Interviewer: The target is a chemotaxis protein from Gammaproteobacteria, with the sequence: MKFNTLALIATSLIASTASAQQCDINFNHGVVINPSHVRILKESQTYVQINNNQQLFIRGREIALNEEQRQLLTQYSQGIRKQIPEIVAIAIEGVDIDLKAVNKVIAGLTGENSASHQKIQERFDEMQYRLRERFNHSDTNYYIASQDFADFDEIFAGAFEQEIESIVTESIGTILMAVGEAMTTNEESSSEQRVETFDQRIKGMEKDLQLEIEPRAQEVKLKAAQFCKNLKKLDQLESKLQQSITALSEFDLIQTK

The starting minibinder is: SKAIEMLNFDNIFKRLKNGDTQGLIDDYQEEVDELKKVGTLRAKILIYILKEIIKFAEKVKAQ

Structure prediction before any mutation:
């Protein structure tokens, strides 16, 4: 019988919108949110602006709305204000969890004060800084470029993977040499003691991951699933808005499938 | 958790010393195949670890 066999973390982290609940959703425009307005950008210029959840501007011209249209606009604007900070928070938390889990594994493989562990910690700090700079300018002001939603996974997977591979190869090669040495002697040896010491570190690492990482990873997974459901509802509301307001007939922020 | 349990190098040593080299290769390859389905950075790291162990076992088998 096989269970979920995630060796570093007991649960799967959802770090990509593409893998979460088969939620193949893209944003076609940049979005800026502050307390007074939502701006949707096209080619770095304001295309659609919604003031106080009630006033619609398209390329700087206010569009007159009846009550039904205003209610749809209000629901849509409130939905955008809720969903954009949520996906940013989910992404930041997901990356933080994954990097912390990787950092614990590298510390287990190489020792806490190794040069390799220190180098990984520096890369972790740099990636966290870049993530926050890219998506969250303050608690109440968000700027997200459209390609950020589509390319998020490539930012973290490609830049980090080669350095991790080198560290793993060296560390595992070293312990496997100890195994090979232990195999060529039938007497007690320092190689057998090094293998036992390493295995004890791995068991301690597993316990720490289960206690510190798994609950957070499960929470992020549930939030990502709920986000996908909420974003599909918002896409439906966007479609109603497009059908109700002629000036928005070609507007398409949320692209599904 | 299963792949972490497979990072027991005392057990790897015992299986290789007792001639269970192909059994170890097959078991570890099966776990690599399961981890490929996960697609996270940490799963990729585990795949790298397990593949190094498999490569070592194959060298033992050949010599």
């Amino acid at each position: 019988m096989k269970f979920n066999t995630l060796a570093l973390i007991a649960t799967s982290l959802i770090a990509s919108t593409a893998s979460a609940q088969q939620c193949d959703i893209n944003f076609n425009h940049g979005v800026v949110i502050n307390p007074s307005h939502v701006r949707i950008l096209k080619e770095s210029q304001t295309y659609v602006q919604i003031n106080n959840n009630q006033q619609l501007f398209i390329r700087g011209r206010e569009i007159a709305l009846n009550e039904e249209q205003r209610q749809l606009l209000t629901q849509y604007s409130q939905g955008i204000r809720k969903q954009i900070p949520e996906i940013v928070a989910i992404a930041i938390e997901g990356v933080d969890i994954d990097l912390k889990a990787v950092n614990k594994v590298i510390a287990g493989l190489t020792g806490e004060n190794s040069a390799s562990h220190q180098k990984i910690q520096e890369r972790f700090d740099e990636m966290q800084y870049r993530l926050r700079e890219r998506f969250n300018h303050s608690d109440t002001n968000y700027y997200i470029a459209s390609q950020d939603f589509a390319d998020f996974d490539e930012i973290f997977a490609g830049a980090f993977e080669q350095e991790i591979e080198s560290i793993v190869t060296e560390s595992i090669g070293t312990i496997l040499m100890a195994v090979g040495e232990a195999m060529t002697t039938n007497e007690e040896s320092s190689s057998e003691q090094r293998v036992e010491t390493f295995d004890q570190r791995i068991k301690g690492m597993e316990k720490d991951l289960q206690l510190e990482i798994e609950p957070r990873a499960q929470e992020v997974k549930l939030k990502a699933a709920q986000f996908c459901k909420n974003l599909k509802k918002l896409d439906q509301l966007e479609s109603k808005l497009q059908q109700s307001i002629t000036a928005l007939s070609e507007f398409d922020l949320i692209q599904t499938k | 958790s299963k792949a972490i349990e497979m990072l027991n190098f005392d057990n790897i040593f015992k299986r290789l010393k007792n001639g269970d080299t192909q059994g170890l290769i097959d078991d570890y390859q099966e776990e690599v195949d399961e981890l490929k389905k996960v697609g996270t950075l940490r799963a990729k790291i585990l795949i790298y670890i397990l593949k190094e162990i498999i490569k070592f076992a194959e060298k033992v088998k050949a010599q």

Designer: All the structures and binding outcomes here are computed predictions, which only experiments could confirm.

Interviewer: What does K17D do?

Designer: The binder's K17, in helix 2, only grazes target M183, T185 and N186. The variant scores far below the start, which remains the working design. Aspartate still brushes M183, but the pose shifts, and binder F9 loses its packing against target V179 and its backbone hydrogen bond to D199. The charge reversal may unsettle how helix 2 sits, though such faint local contacts don't explain why.

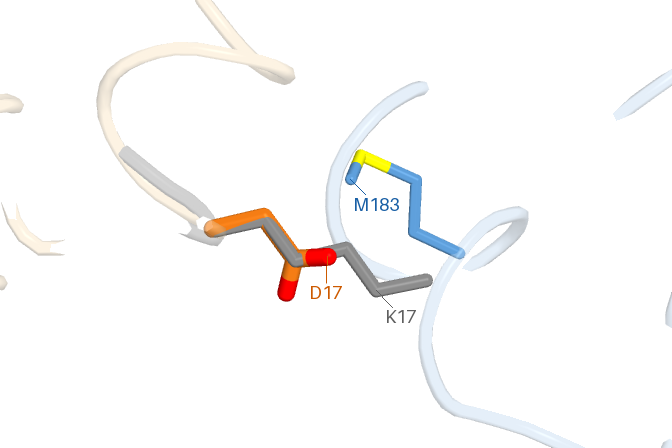
K17D near target M183, with the old binder laid onto the new pose, the old side chain gray, the new one orange and target residues blue. These views use one predicted model apiece and draw its polar contacts as dashes; only those that persist from model to model count as bonds in the text.

Interviewer: How about E52W, in helix 4?

Designer: The glutamate lies against target T169 and I172. With tryptophan, the design scores far below the start, so E52 stays. There is no reliable pose to read contacts from, but the large ring may simply not fit.

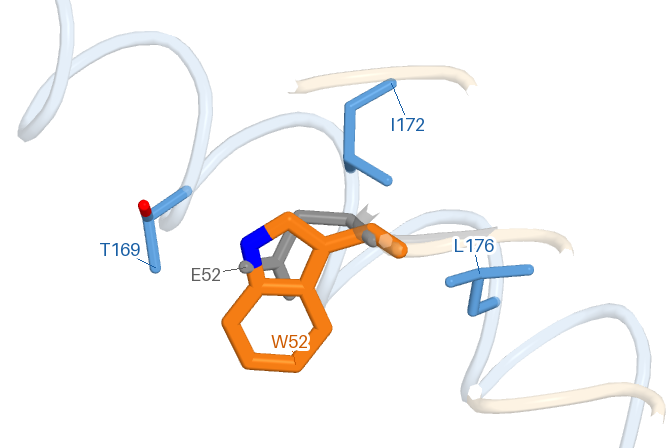
E52W with target T169, I172 and L176.

Interviewer: What happens with D10K?

Designer: D10, in helix 2, makes a backbone hydrogen bond to target D199. This variant scores above the start and becomes the working design. Lysine keeps that bond and adds a salt bridge to target E196, so a positive charge probably suits this acidic patch better than a negative one. Elsewhere, binder L41 gains a backbone hydrogen bond to target D98, while binder R42 and K44 give up contacts.

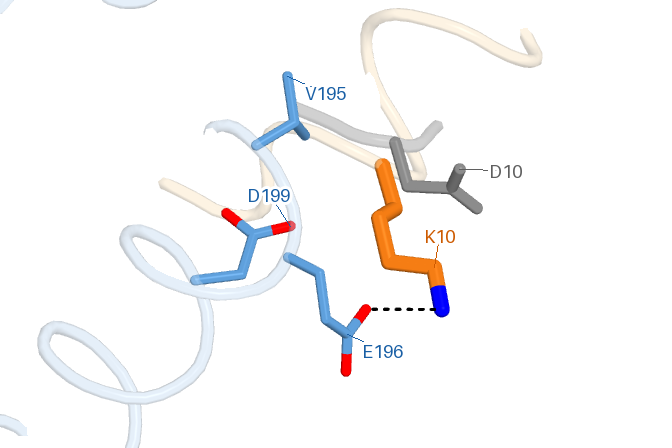
D10K with target V195, E196 and D199.

Interviewer: And L7G?

Designer: L7 sits in a binder loop, in light contact with target D199 and I202. Glycine scores far below the working design and is dropped. The pose moves, leaving G7 skimming those residues plus target T5 and E206, and binder I49 loses target L109. Glycine makes a backbone more flexible, so leucine may matter mainly for holding the binder's shape.

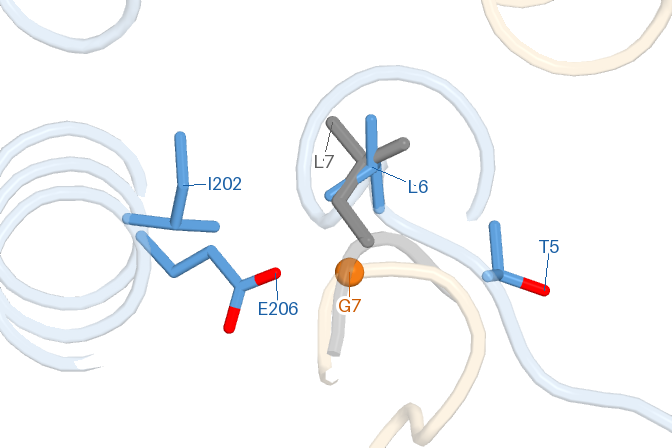
L7G with target T5, L6, I202 and E206.

Interviewer: Back in helix 2, what about L16D?

Designer: L16 rests against target M183. The variant scores far below the working design and is set aside. It can't be placed on the target with confidence. A charged carboxylate is a poor partner for methionine, and aspartate also tends to weaken helices, so either effect could contribute.

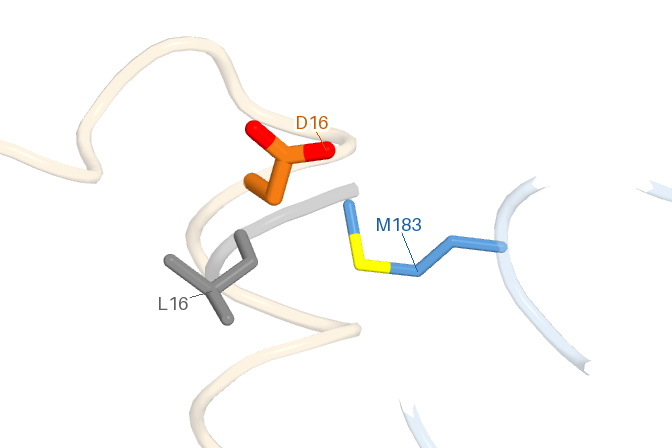
L16D beside target M183, with the variant laid onto the earlier design's pose.

Interviewer: And L16M at the same position?

Designer: It replaces the same leucine against target M183 and scores about level with the working design, so leucine stays. Methionine preserves the contact, which suggests that another nonpolar side chain can do this job.

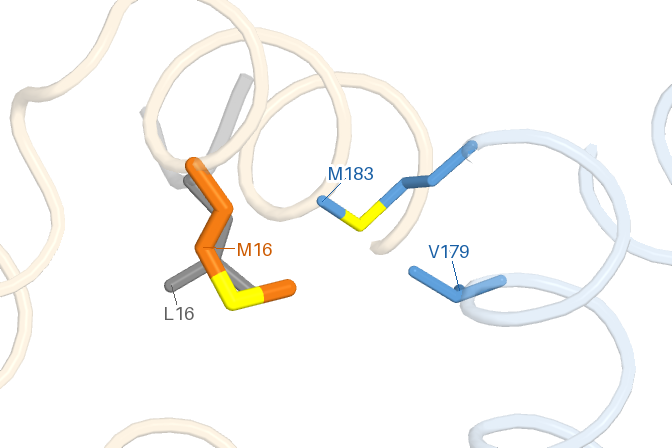
L16M with target V179 and M183.

Interviewer: How does F9R fare?

Designer: F9, in helix 2, nestles among target I172, I175, L176, V179 and F198, with a backbone hydrogen bond to D199. Arginine scores far below the working design, which keeps F9. No dependable pose emerges. The likely problem is that a charge replaces an aromatic ring in a hydrophobic pocket, where burying it is costly.

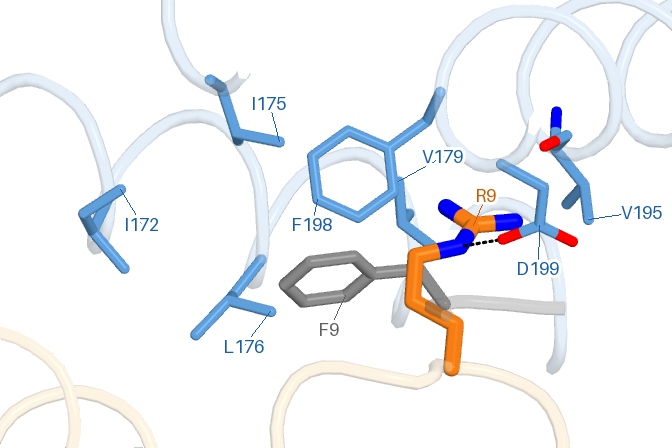
F9R with target I172, I175, L176, V179, F198 and D199.

Interviewer: What about F13I, a turn further along?

Designer: F13 contacts target V179, A182 and M183. The mutation scores above the working design and is carried forward with D10K. Isoleucine keeps V179 and M183 and trades A182 for target V195. Binder K17 and F56 now pack against M183, and binder K44 regains its salt bridge to target E161. The smaller hydrophobic side chain may let its neighbors settle closer.

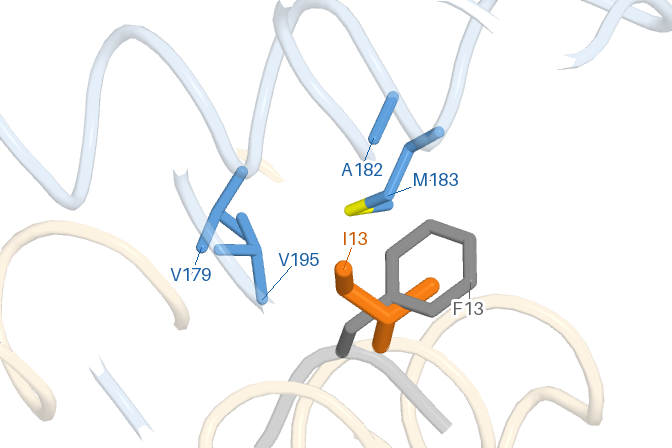
F13I with target V179, A182, M183 and V195.

Interviewer: With I13 in the binder, what does L16M do?

Designer: L16 still leans on target M183, and the variant again scores roughly even with the working design, so it isn't kept. Methionine holds the M183 contact, although binder V60 loses its own. The two side chains seem interchangeable in either background.

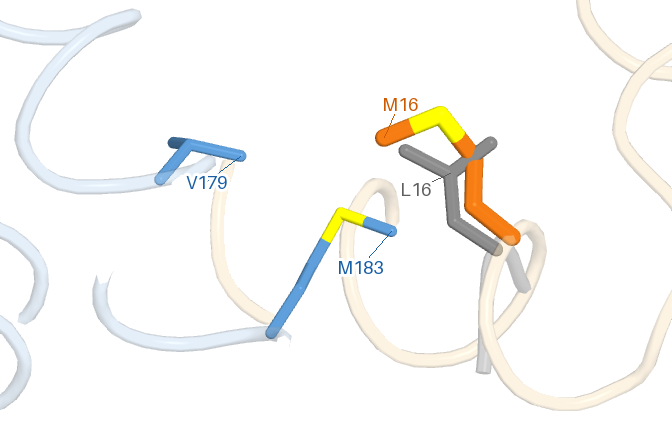
L16M with target V179 and M183.

Interviewer: Over in helix 4, what about I49F?

Designer: I49 fits against target L109, V168 and I172. Phenylalanine scores far below the working design, and isoleucine stays. The ring keeps all those partners and even reaches target F198, while binder L41 loses its backbone hydrogen bond to target D98. The contacts don't readily explain so large a drop. The ring may crowd a space that isoleucine already fills.

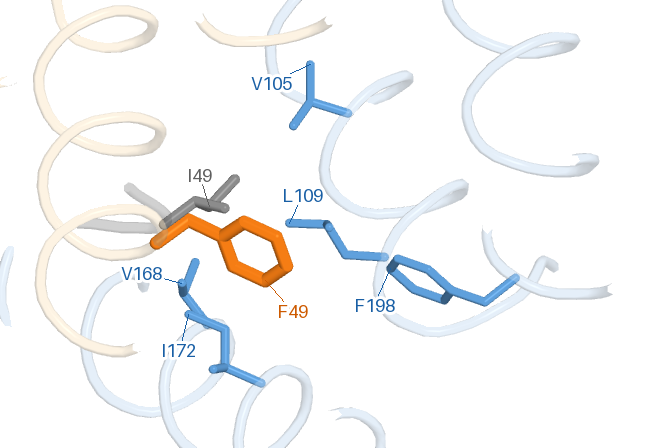
I49F with target V105, L109, V168, I172 and F198.

Interviewer: What comes of E52D?

Designer: In the working design, E52 lies against target I172. The variant scores neither clearly above nor below it, so glutamate remains. Aspartate keeps I172 and makes a hydrogen bond to target T169. The shorter acid apparently fits, but its new bond brings no clear gain in predicted binding.

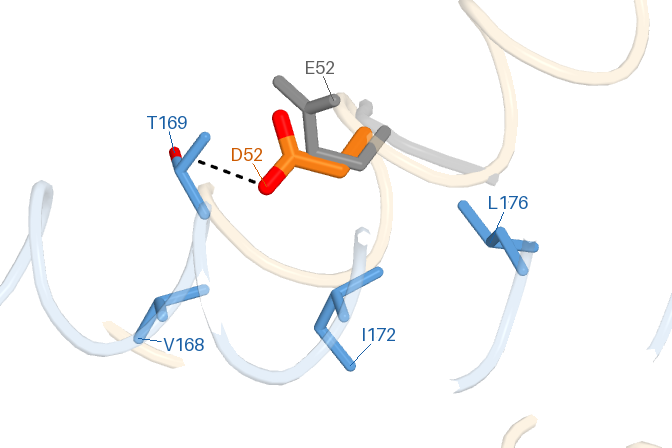
E52D with target V168, T169, I172 and L176.

Interviewer: And R42F?

Designer: R42, in helix 4, forms a salt bridge with target D98. Phenylalanine scores above the working design, which now carries D10K/F13I/R42F. The salt bridge goes, but F42 makes a backbone hydrogen bond to D98 and tucks its ring among target L13, A101, V105 and L209. Binder I4, L41 and Y48 also gain packing. Covering this nonpolar patch is probably worth more than the charge pair.

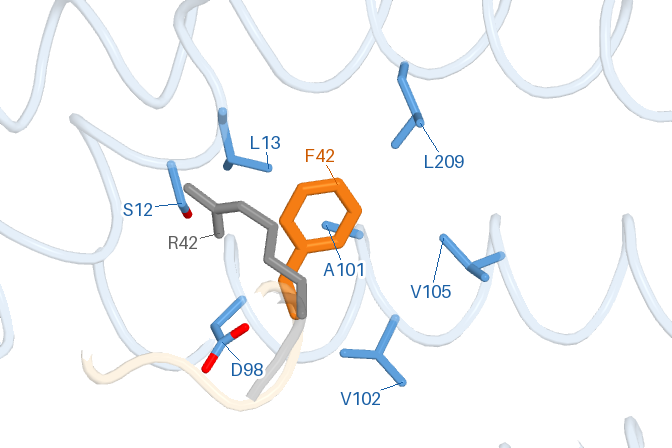
R42F with target L13, D98, A101, V105 and L209.

Interviewer: What does V38R change?

Designer: V38 is a loop residue that just brushes target S12. The variant scores on a par with the working design and isn't adopted. Arginine reaches target S16, probably at the rim of the interface, where its charge can stay in water.

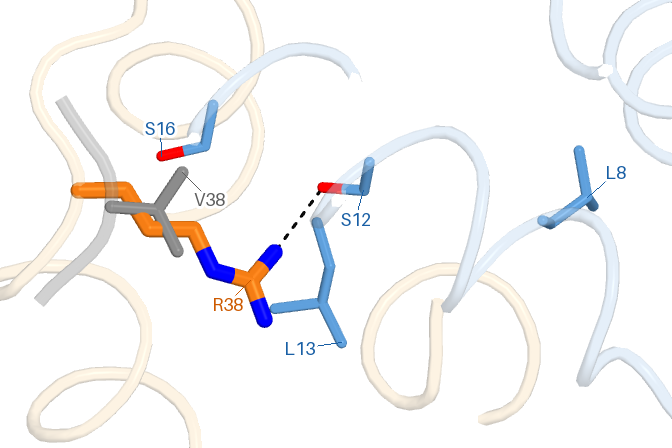
V38R with target L8, S12, L13 and S16.

Interviewer: What about reversing a charge with E52K?

Designer: E52 now touches both T169 and I172 on the target. Lysine scores about the same, leaving the working design unchanged, and packs against the same pair. Since glutamate, aspartate and lysine all serve, charge seems to matter little here, and tryptophan's trouble is more plausibly its bulk.

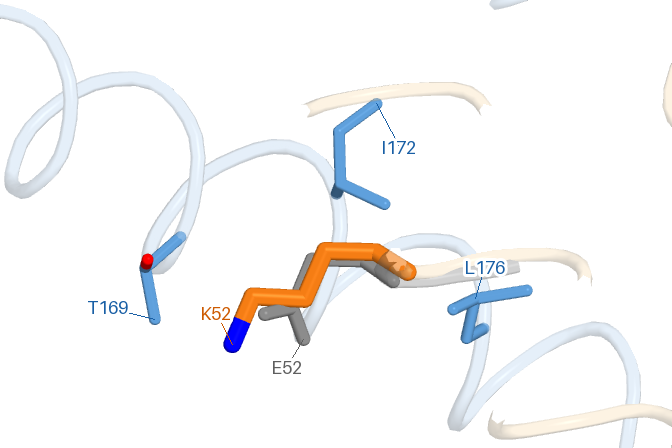
E52K with target T169, I172 and L176.

Interviewer: How does L16V compare?

Designer: Leucine's partner is still target M183. Valine scores about level with the working design, so L16 is retained. The smaller side chain still reaches M183, and binder I13 contacts it as well. Taken with methionine and aspartate, this suggests that nonpolar character matters more than exact shape.

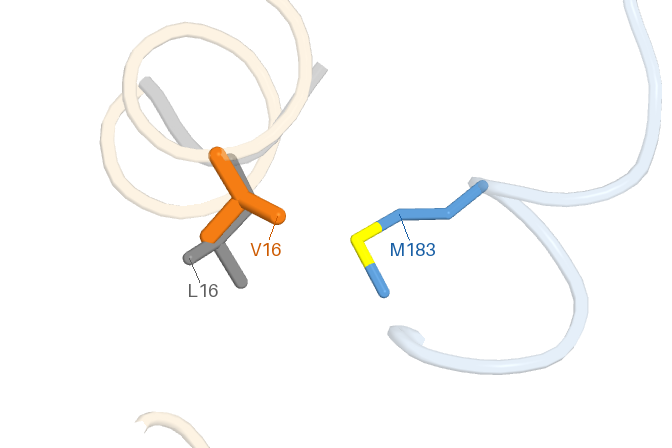
L16V beside target M183.

Interviewer: And I53K?

Designer: I53, in helix 4, makes only glancing contact with target I172 and L176. The variant scores far below the working design and is discarded. Lysine still grazes L176, while binder I4 loses target M205 and binder Y48 loses target V168. The direct contacts explain little. Isoleucine may support the binder's own packing, or a charge may be unwelcome beside this hydrophobic surface.

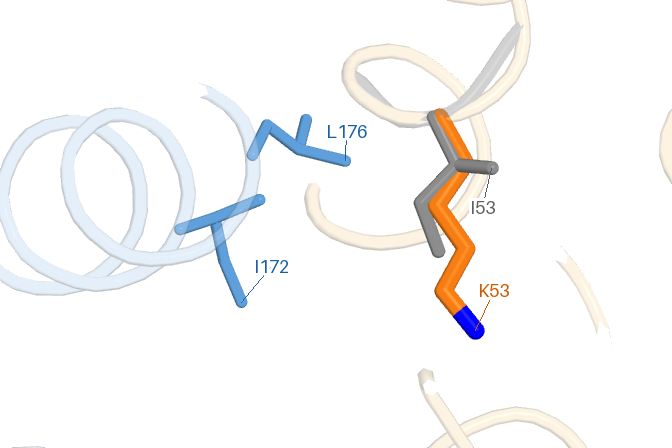
I53K with target I172 and L176.

Interviewer: What happens with V60W?

Designer: V60, toward the end of helix 4, sits against target M183. With tryptophan, the variant scores much like the working design, so valine stays. The ring keeps that contact and gains no new partner. There seems to be room for bulk here, but little use for it.

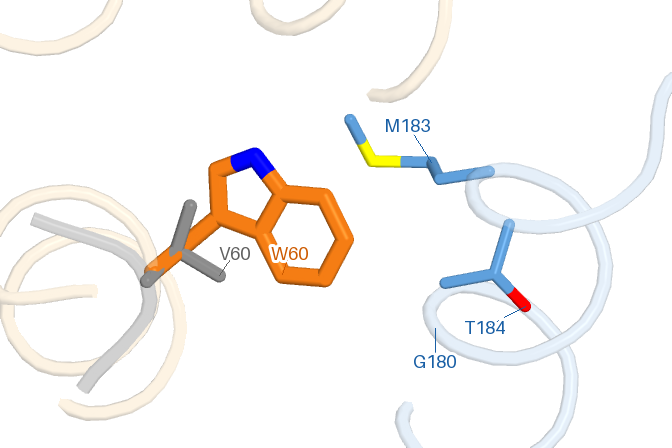
V60W with target G180, M183 and T184.

Interviewer: How about F56Y?

Designer: F56, also in helix 4, covers target L176, V179, G180 and M183. Tyrosine scores about even with the working design and isn't carried forward. It keeps L176 and V179 but loses G180 and M183, which suggests that the retained aromatic packing is enough.

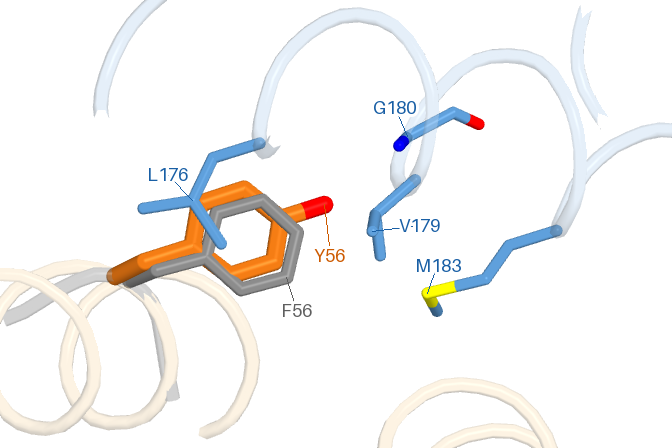
F56Y with target L176, V179, G180 and M183.

Interviewer: Which design is best overall?

Designer: D10K/F13I/R42F, which scores far above the start and has a confidently predicted interface. Its sequence is: SKAIEMLNFKNIIKRLKNGDTQGLIDDYQEEVDELKKVGTLFAKILIYILKEIIKFAEKVKAQ

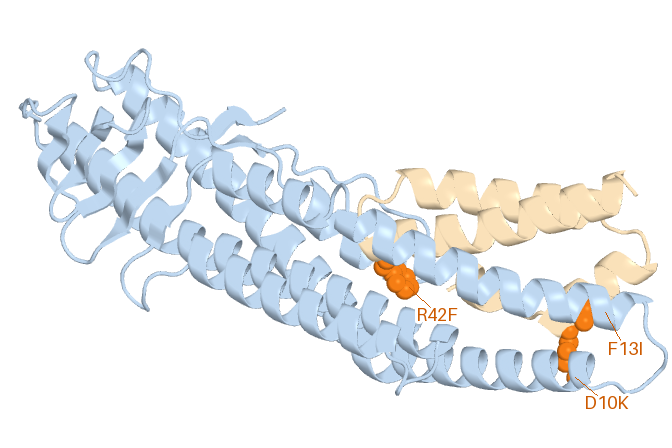
The whole final complex, with the target pale blue, the binder pale orange and the D10K/F13I/R42F side chains as orange spheres.

Interviewer: So what does this target want from a binder?

Designer: The predictions favor a broad hydrophobic face built from helices 2 and 4. On helix 2, that means aromatic F9 against target I175, L176, V179 and F198, compact I13 against target V179 and V195, and a nonpolar residue at 16 against target M183. On helix 4, F42 covers the patch around target A101 and V105, I49 meets target L109, V168 and I172, and an aromatic ring at 56 meets target L176 and V179. Binder L41, I45 and Y48 extend that face, though no variant tests them.

Charges are favored where they have partners, as binder K10 does in target E196; binder K44 is similarly modelled with target E161. Binder positions 38 and 60 tolerate the larger residues tried, and 52 accepts either charge.

The predictions argue against putting the charges tried at binder positions 9, 16 and 53, or large rings at 49 and 52. They also disfavor glycine at 7 and aspartate at 17, so a residue that scarcely meets the target is not necessarily free to change.